A nanobody against a MarR family regulator

The target is a MarR family DNA-binding transcriptional regulator from Bacillota.

Target sequence: MDIIEFKILNTAIERVLNQELAELDITYMQAYVIGYLNMNRTQEICQKNIEHSLGLTHPTVSSILNRLEEKKLIMTEPLESDRRYKKIVLTDKSSAMTTAIEEKIGKITERIFAGLSMDEIESLSGVIKKLTKNIK

Starting nanobody, numbered sequentially: EVQLVESGGGLVQPGGSLRLSCAASGRTSSIVAMGWFRQAPGQEREFVALIYWYSGRTDYSDSAKGRFTISRDNAKNTVYLQMNSLKPEDTGVYFCAARLVFSGGLPYWGQGTQVTVSS

Predicted starting complex, target first:
Amino acid sequence: MDIIEFKILNTAIERVLNQELAELDITYMQAYVIGYLNMNRTQEICQKNIEHSLGLTHPTVSSILNRLEEKKLIMTEPLESDRRYKKIVLTDKSSAMTTAIEEKIGKITERIFAGLSMDEIESLSGVIKKLTKNIK
Amino acid sequence: EVQLVESGGGLVQPGGSLRLSCAASGRTSSIVAMGWFRQAPGQEREFVALIYWYSGRTDYSDSAKGRFTISRDNAKNTVYLQMNSLKPEDTGVYFCAARLVFSGGLPYWGQGTQVTVSS
């Protein structure tokens, strides 16, 4: 197996996802942030949580968040535990989009994993986690 | 954030039928697939059937093909497993599973329902 196969697969997945999400005027990374915030509504989520979740640098996540804020899909509020820091929350506009986002990503997920059982998908997930741990 | 509740298990004679149900609640809009696994005493949990939420495409284990039918009711967020021509080797705890977007690919599991096929 050649490492370039990971890049080829990822590029193809991102292209398809971005095409499907274009009618919502968001990219896949923007949709992921909205989905992450939606799944974690009961927690105070700051930029560092998103950086850790995506494995991305502070400047890269800042760029994503700035674009989401420009589109009025997120806003910030003082963090209750330390008001010098800001928590990131969904707006009514993005909250209204979550079902559509999940539907589009769900349909593409079906395409990508077509022909794989749940056991195979679980095994693949475990292998990916081991690879990620090796290069930390 | 998704809860799965199975029902419909019981005791049945060989050759009989049962219909299992699994109702999903919580953040069900993120469901991509639902399915059934089973576990006999002392055995590993094994795949039985899967239905994809949007296309309705199904997959079955070799042991289930021709005897079991998985179906769905999207309005109720419920899947069904119609089990016909049951055999003693079908005995076990049947678990409902769901795969969601944004969940990291890991399935959510129900508590299980017992199916016993015995004369």
């Amino acid at each position: 197996m050649d490492i370039i196969e990971f890049k080829i697969l990822n590029t193809a997945i991102e292209r398809v996802l971005n095409q499907e999400l274009a009618e919502l005027d968001i990219t896949y990374m923007q949709a992921y942030v909205i989905g992450y915030l939606n799944m974690n509504r009961t927690q105070e989520i700051c930029q560092k949580n998103i950086e850790h979740s995506l494995g991305l640098t502070h400047p890269t996540v800042s760029s994503i968040l700035n674009r989401l804020e420009e589109k009025k899909l997120i806003m910030t509020e003082p963090l209750e535990s330390d008001r010098r820091y800001k928590k990131i929350v969904l707006t009514d506009k993005s909250s209204a989009m979550t079902t559509a986002i999940e539907e589009k990503i769900g349909k593409i997920t079906e395409r990508i994993f077509a022909g794989l059982s749940m056991d195979e998908i679980e095994s693949l997930s475990g292998v990916i986690k081991k690879l990620t741990k090796n290069i930390k | 954030e998704v809860q799965l509740v199975e029902s419909g298990g019981g005791l049945v004679q060989p050759g009989g039928s049962l219909r299992l149900s699994c109702a999903a609640s919580g953040r069900t809009s993120s469901i991509v697939a639902m399915g059934w696994f089973r576990q006999a005493p002392g055995q590993e949990r094994e795949f039985v059937a899967l239905i994809y939420w949007y296309s309705g495409r199904t997959d079955y284990s070799d042991s289930a093909k021709g005897r079991f039918t998985i179906s769905r009711d999207n309005a109720k967020n419920t899947v069904y497993l119609q089990m016909n021509s049951l055999k003693p080797e079908d005995t076990g705890v049947y678990f409902c599973a769901a795969r969601l977007v944004f969940s990291g690919g890991l399935p959510y599991w129900g508590q299980g329902t017992q199916v016993t096929v015995s004369s």

All structures and binding effects described here are computed predictions rather than experimental measurements.

The first variant, R27->K + Y52->N, is predicted to impair binding. In CDR1, K27 gains a hydrogen bond to the backbone of target N38. In CDR2, N52 still lies against target E110 but lacks the tyrosine's hydrogen bonds to the backbone of target F113 and L116. The smaller, polar side chain may fill this site poorly. The starting design remains the current lead.

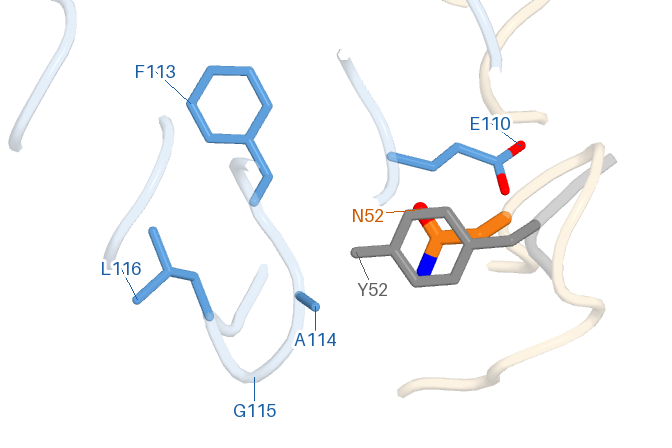
Y52->N beside target E110, F113 and L116, with the old side chain gray, the new one orange and target residues blue. Throughout, dashed lines are the polar contacts of just the one model drawn; the text counts only contacts that most of the models share.

With V32->I + Y52->L, predicted binding is essentially unchanged, and neither mutation is kept. Binder I32 in CDR1 retains target T109 and trades E110 for G106. L52 also gives up the tyrosine's hydrogen bonds, suggesting that they are dispensable when a sizeable hydrophobic side chain remains.

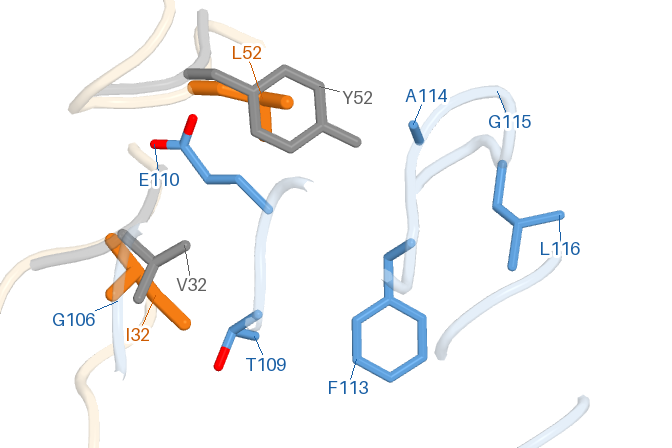
V32->I and Y52->L near target G106, T109, E110 and F113.

Y52->V + F102->L is predicted to impair binding severely. The variant has no reliable modelled placement, so its contacts are unknown. In the current lead, F102 of CDR3 nestles among target Y32, G35, M39, I101, E102 and I105. Leucine may underfill this largely hydrophobic site, although shrinking binder position 52 could also be responsible.

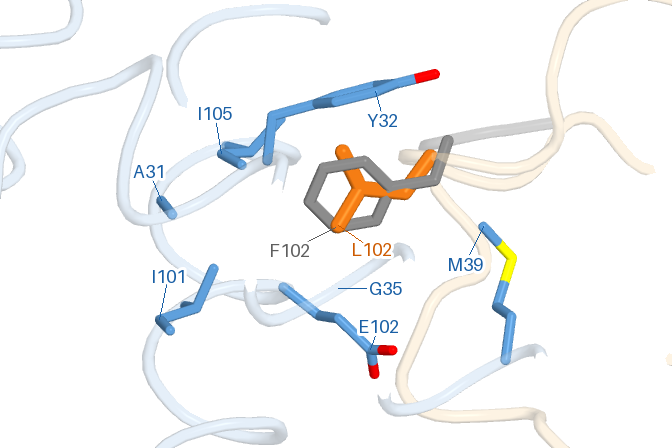
F102->L among target Y32, G35, M39 and I105.

Predicted binding is also greatly reduced by V101->H + P107->Y, again without a trustworthy model of the complex. These CDR3 positions originally touch target I105 and E122, respectively. Larger rings may crowd the interface, and removing proline may loosen the loop.

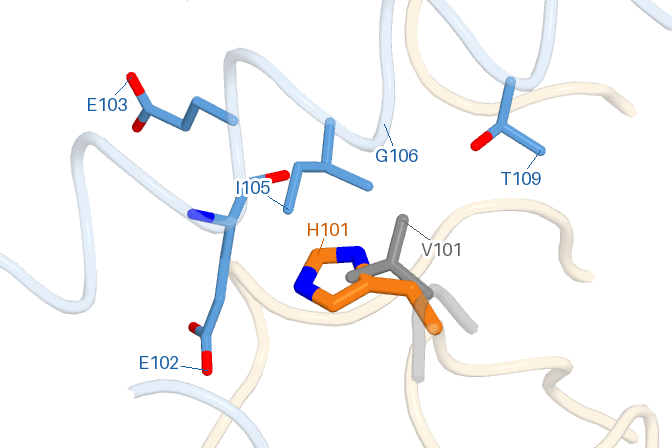
V101->H near target I105, G106 and T109.

D59->F + L106->D leaves predicted binding about the same and is not adopted. Before and after mutation, binder position 59 in CDR2 only grazes target L116, and position 106 in CDR3 only grazes target K129. Such marginal contact probably explains the tolerance.

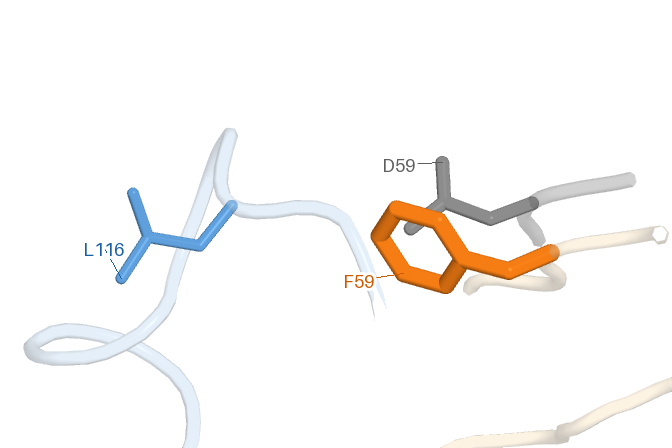
D59->F beside target L116.

Y52->F + L106->F is predicted to improve binding. F52 stays against target E110 without the hydroxyl's hydrogen bonds, while binder F106 reaches target M118, whose flexible, sulfur-containing side chain suits aromatic partners. Binder R57 now hydrogen-bonds to the backbone of target L116, and binder R99 forms a salt bridge with target E122. These gains plausibly outweigh some lost packing by binder V32 and F102, but neither mutation can be credited alone. This variant becomes the current lead.

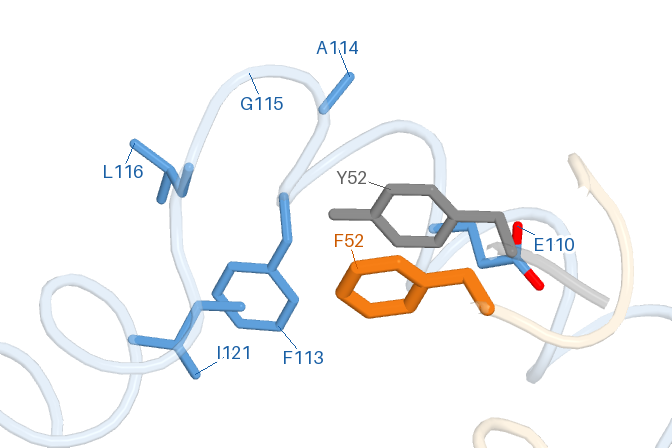
Y52->F near target E110, F113, L116 and I121.

Adding A33->F + M34->I in CDR1 greatly improves predicted binding. The alanine makes no lasting target contact, whereas F33 joins the hydrophobic side chains around target M118. Binder F52 also gains contact with target F113, and binder V32 regains target T109. Position 34 has no stable target contact with either residue, so the new ring is the likelier cause, though I34 could help indirectly. Both mutations are carried into the current lead.

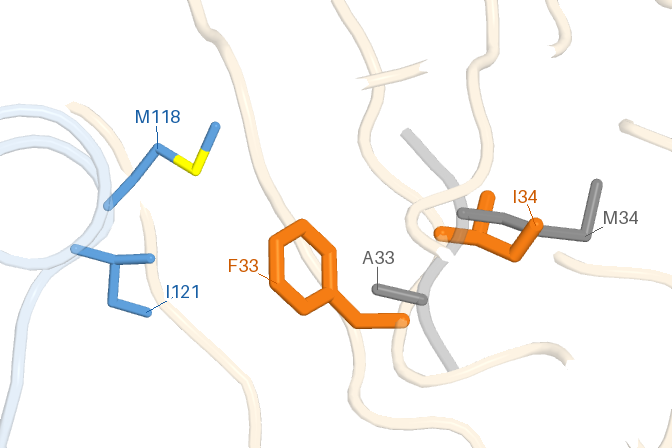
A33->F and M34->I with target M118 and I121.

With F33->E + R99->P, predicted binding is sharply reduced. E33 scarcely reaches target M118, replacing a hydrophobic partner with a charged one, and P99 in CDR3 loses the salt bridge to target E122. Binder F52 and R57 also lose their contacts with target F113. Disruption across this patch probably accounts for the large effect.

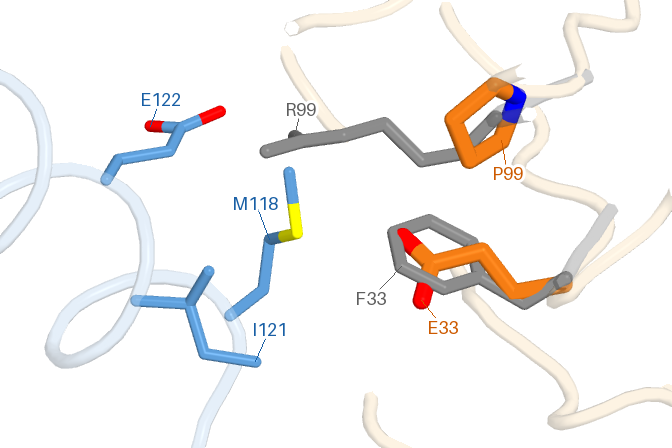
F33->E and R99->P near target M118, I121 and E122.

F33->N + F52->Y is predicted to impair binding. N33 has no consistent target contact, and binder L50 also loses target M118. Y52 keeps target E110 but not F113, while binder R57 loses its bond to target L116. As with glutamate, a polar residue at 33 appears unable to replace the ring.

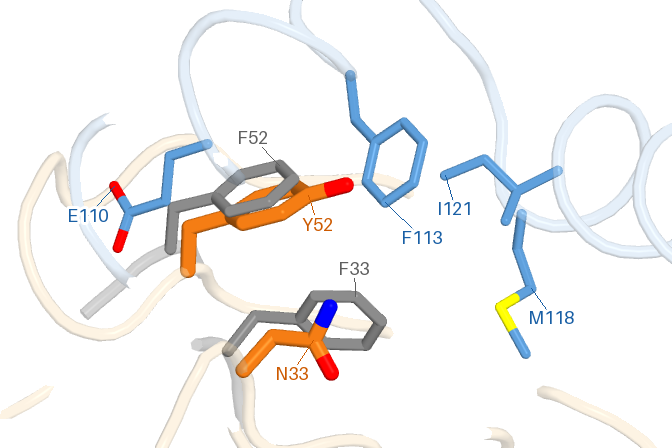
F33->N and F52->Y near target E110, F113 and M118.

For S30->K + F52->Y, predicted binding is roughly unchanged, so the current lead stands. K30 in CDR1 rests against target E102 as serine does, without forming a salt bridge. Y52 retains both target E110 and F113, although binder R57 and D59 lose contacts with target residues 116 to 118. Tyrosine thus seems acceptable here, which points to F33->N as the main liability in the preceding variant.

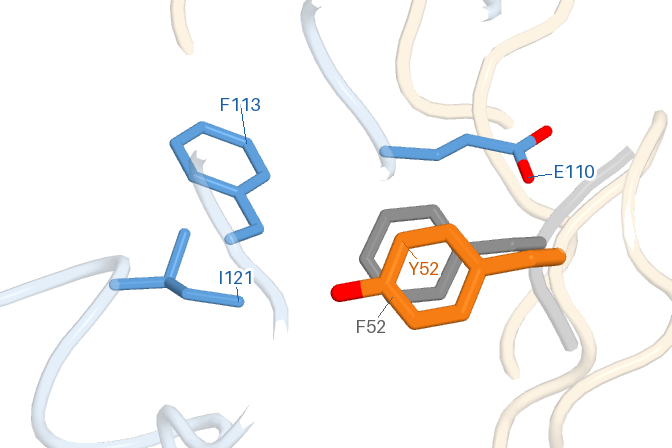
F52->Y beside target E110, F113 and I121.

Predicted binding is reduced by W53->F + R57->S in CDR2. Position 53 keeps its hydrogen bond to target E110, which is made through the binder's backbone. Serine, however, appears too short to reproduce the arginine's bonds to the backbone of target F113 and L116. That is the more evident loss, although tryptophan may also support the loop.

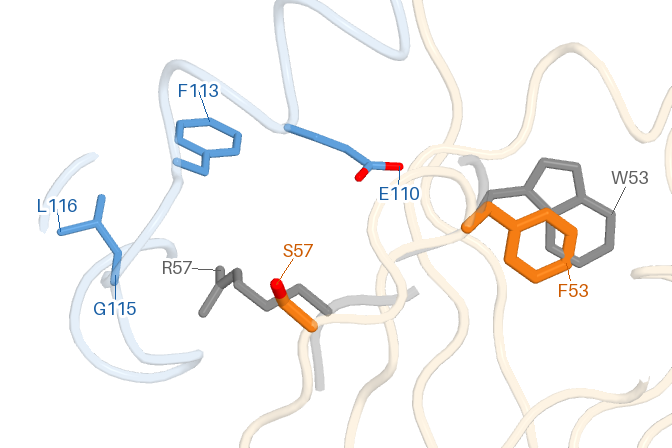
W53->F and R57->S near target E110, F113 and L116.

Y54->A + V101->N is predicted to impair binding greatly. Y54 in CDR2 lies along a target helix, covering E103, G106, K107 and E110; glycine's lack of a side chain lets a ring approach closely. A54 loses all this packing and keeps only its backbone hydrogen bond to target E110. Binder N101 still touches target I105, but an amide is a poorer partner for isoleucine. Both changes probably cost hydrophobic burial.

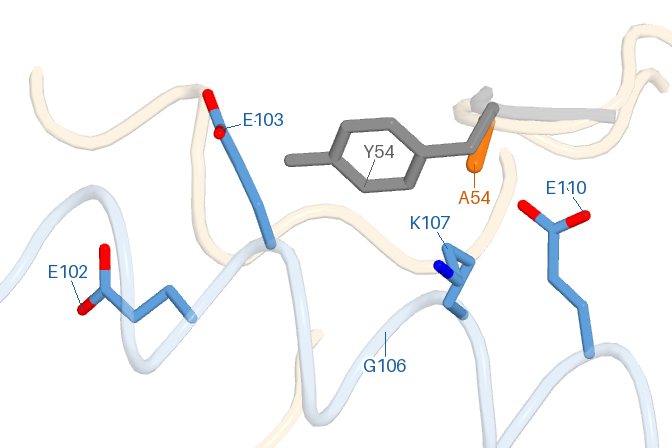
Y54->A against target E103, G106, K107 and E110.

R27->H + V32->Y in CDR1 reduces predicted binding. H27 hydrogen-bonds to target N38 and E102 and touches M39, but the arginine's salt bridge to target E102 is gone. Binder Y32 keeps target T109 and adds F113. Meanwhile, binder F102 exchanges target M39 for E102, and binder F106 loses target M118. The new contacts apparently do not repay the lost charge pair and hydrophobic packing.

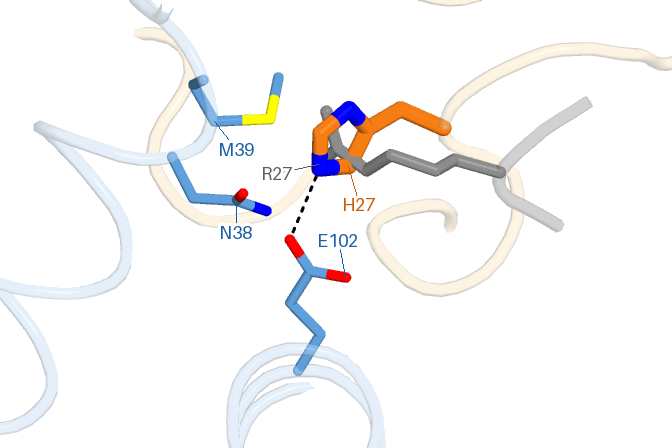
R27->H beside target N38, M39 and E102.

With Y54->F + V101->F, predicted binding is greatly reduced. F54 retains target E103, G106 and the backbone bond to E110, but no longer packs against K107 or E110. Binder F101 keeps target I105 and extends to G106, which position 54 also touches. Binder S30 and R57 lose contacts too. The two rings may crowd each other, though the missing hydroxyl could also matter.

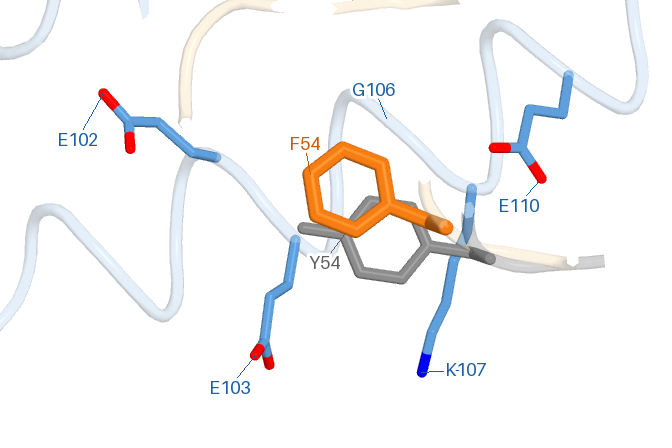
Y54->F along target E103, G106, K107 and E110.

S29->G + Y54->N is predicted to impair binding. Glycine in CDR1 gives up the serine's contact with target T99 and hydrogen bond to target E102. N54 keeps target K107 and E110 and adds a hydrogen bond to the latter, but leaves E103 and G106. Binder W53 also loses its backbone bond to target E110. A small polar group seems an inadequate substitute for the broad ring.

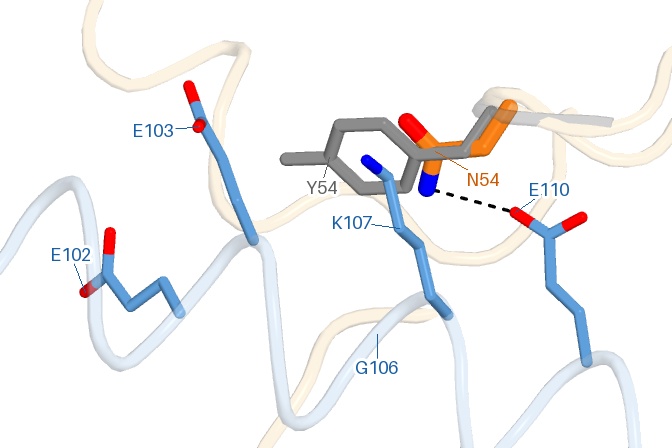
Y54->N near target E103, G106, K107 and E110.

The best design overall carries A33->F + M34->I + Y52->F + L106->F. Its modelled interface is confident, and its predicted binding is greatly improved over the start.

Final sequence: EVQLVESGGGLVQPGGSLRLSCAASGRTSSIVFIGWFRQAPGQEREFVALIFWYSGRTDYSDSAKGRFTISRDNAKNTVYLQMNSLKPEDTGVYFCAARLVFSGGFPYWGQGTQVTVSS

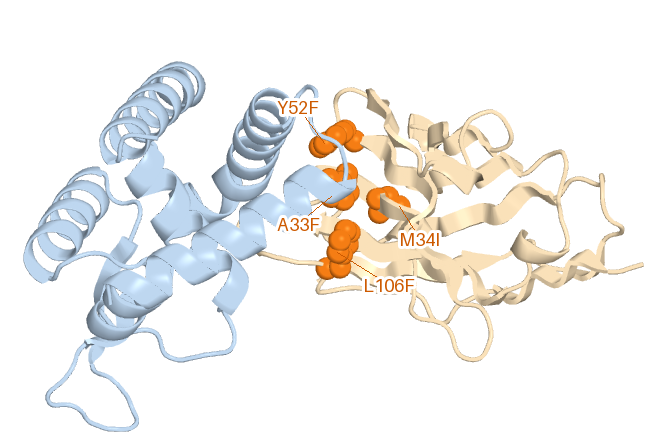
The final complex, with the target pale blue, the binder pale orange and side chains that differ from the start as orange spheres.

The predictions favor a hydrophobic enclosure for target M118, built from binder F33, F106 and L50 with framework F37 and F47. They favor an aromatic residue at binder position 52 against target E110 and F113, tyrosine at 54 across the helix at target G106, compact valine at 101 against target I105, and phenylalanine at 102 among target Y32, G35, M39 and I105.

Polar contacts complete the favored interface. Binder R27 and S29 engage target E102, binder R99 pairs with target E122, binder residues 53 to 55 hydrogen-bond to target E110, and binder R57 reaches the backbone of target F113 and L116. Because mutations are tested in pairs, individual preferences remain inferences, but the predictions argue against polar residues at binder position 33, replacing Y54, bulky or polar residues at 101, and giving up the arginine contacts.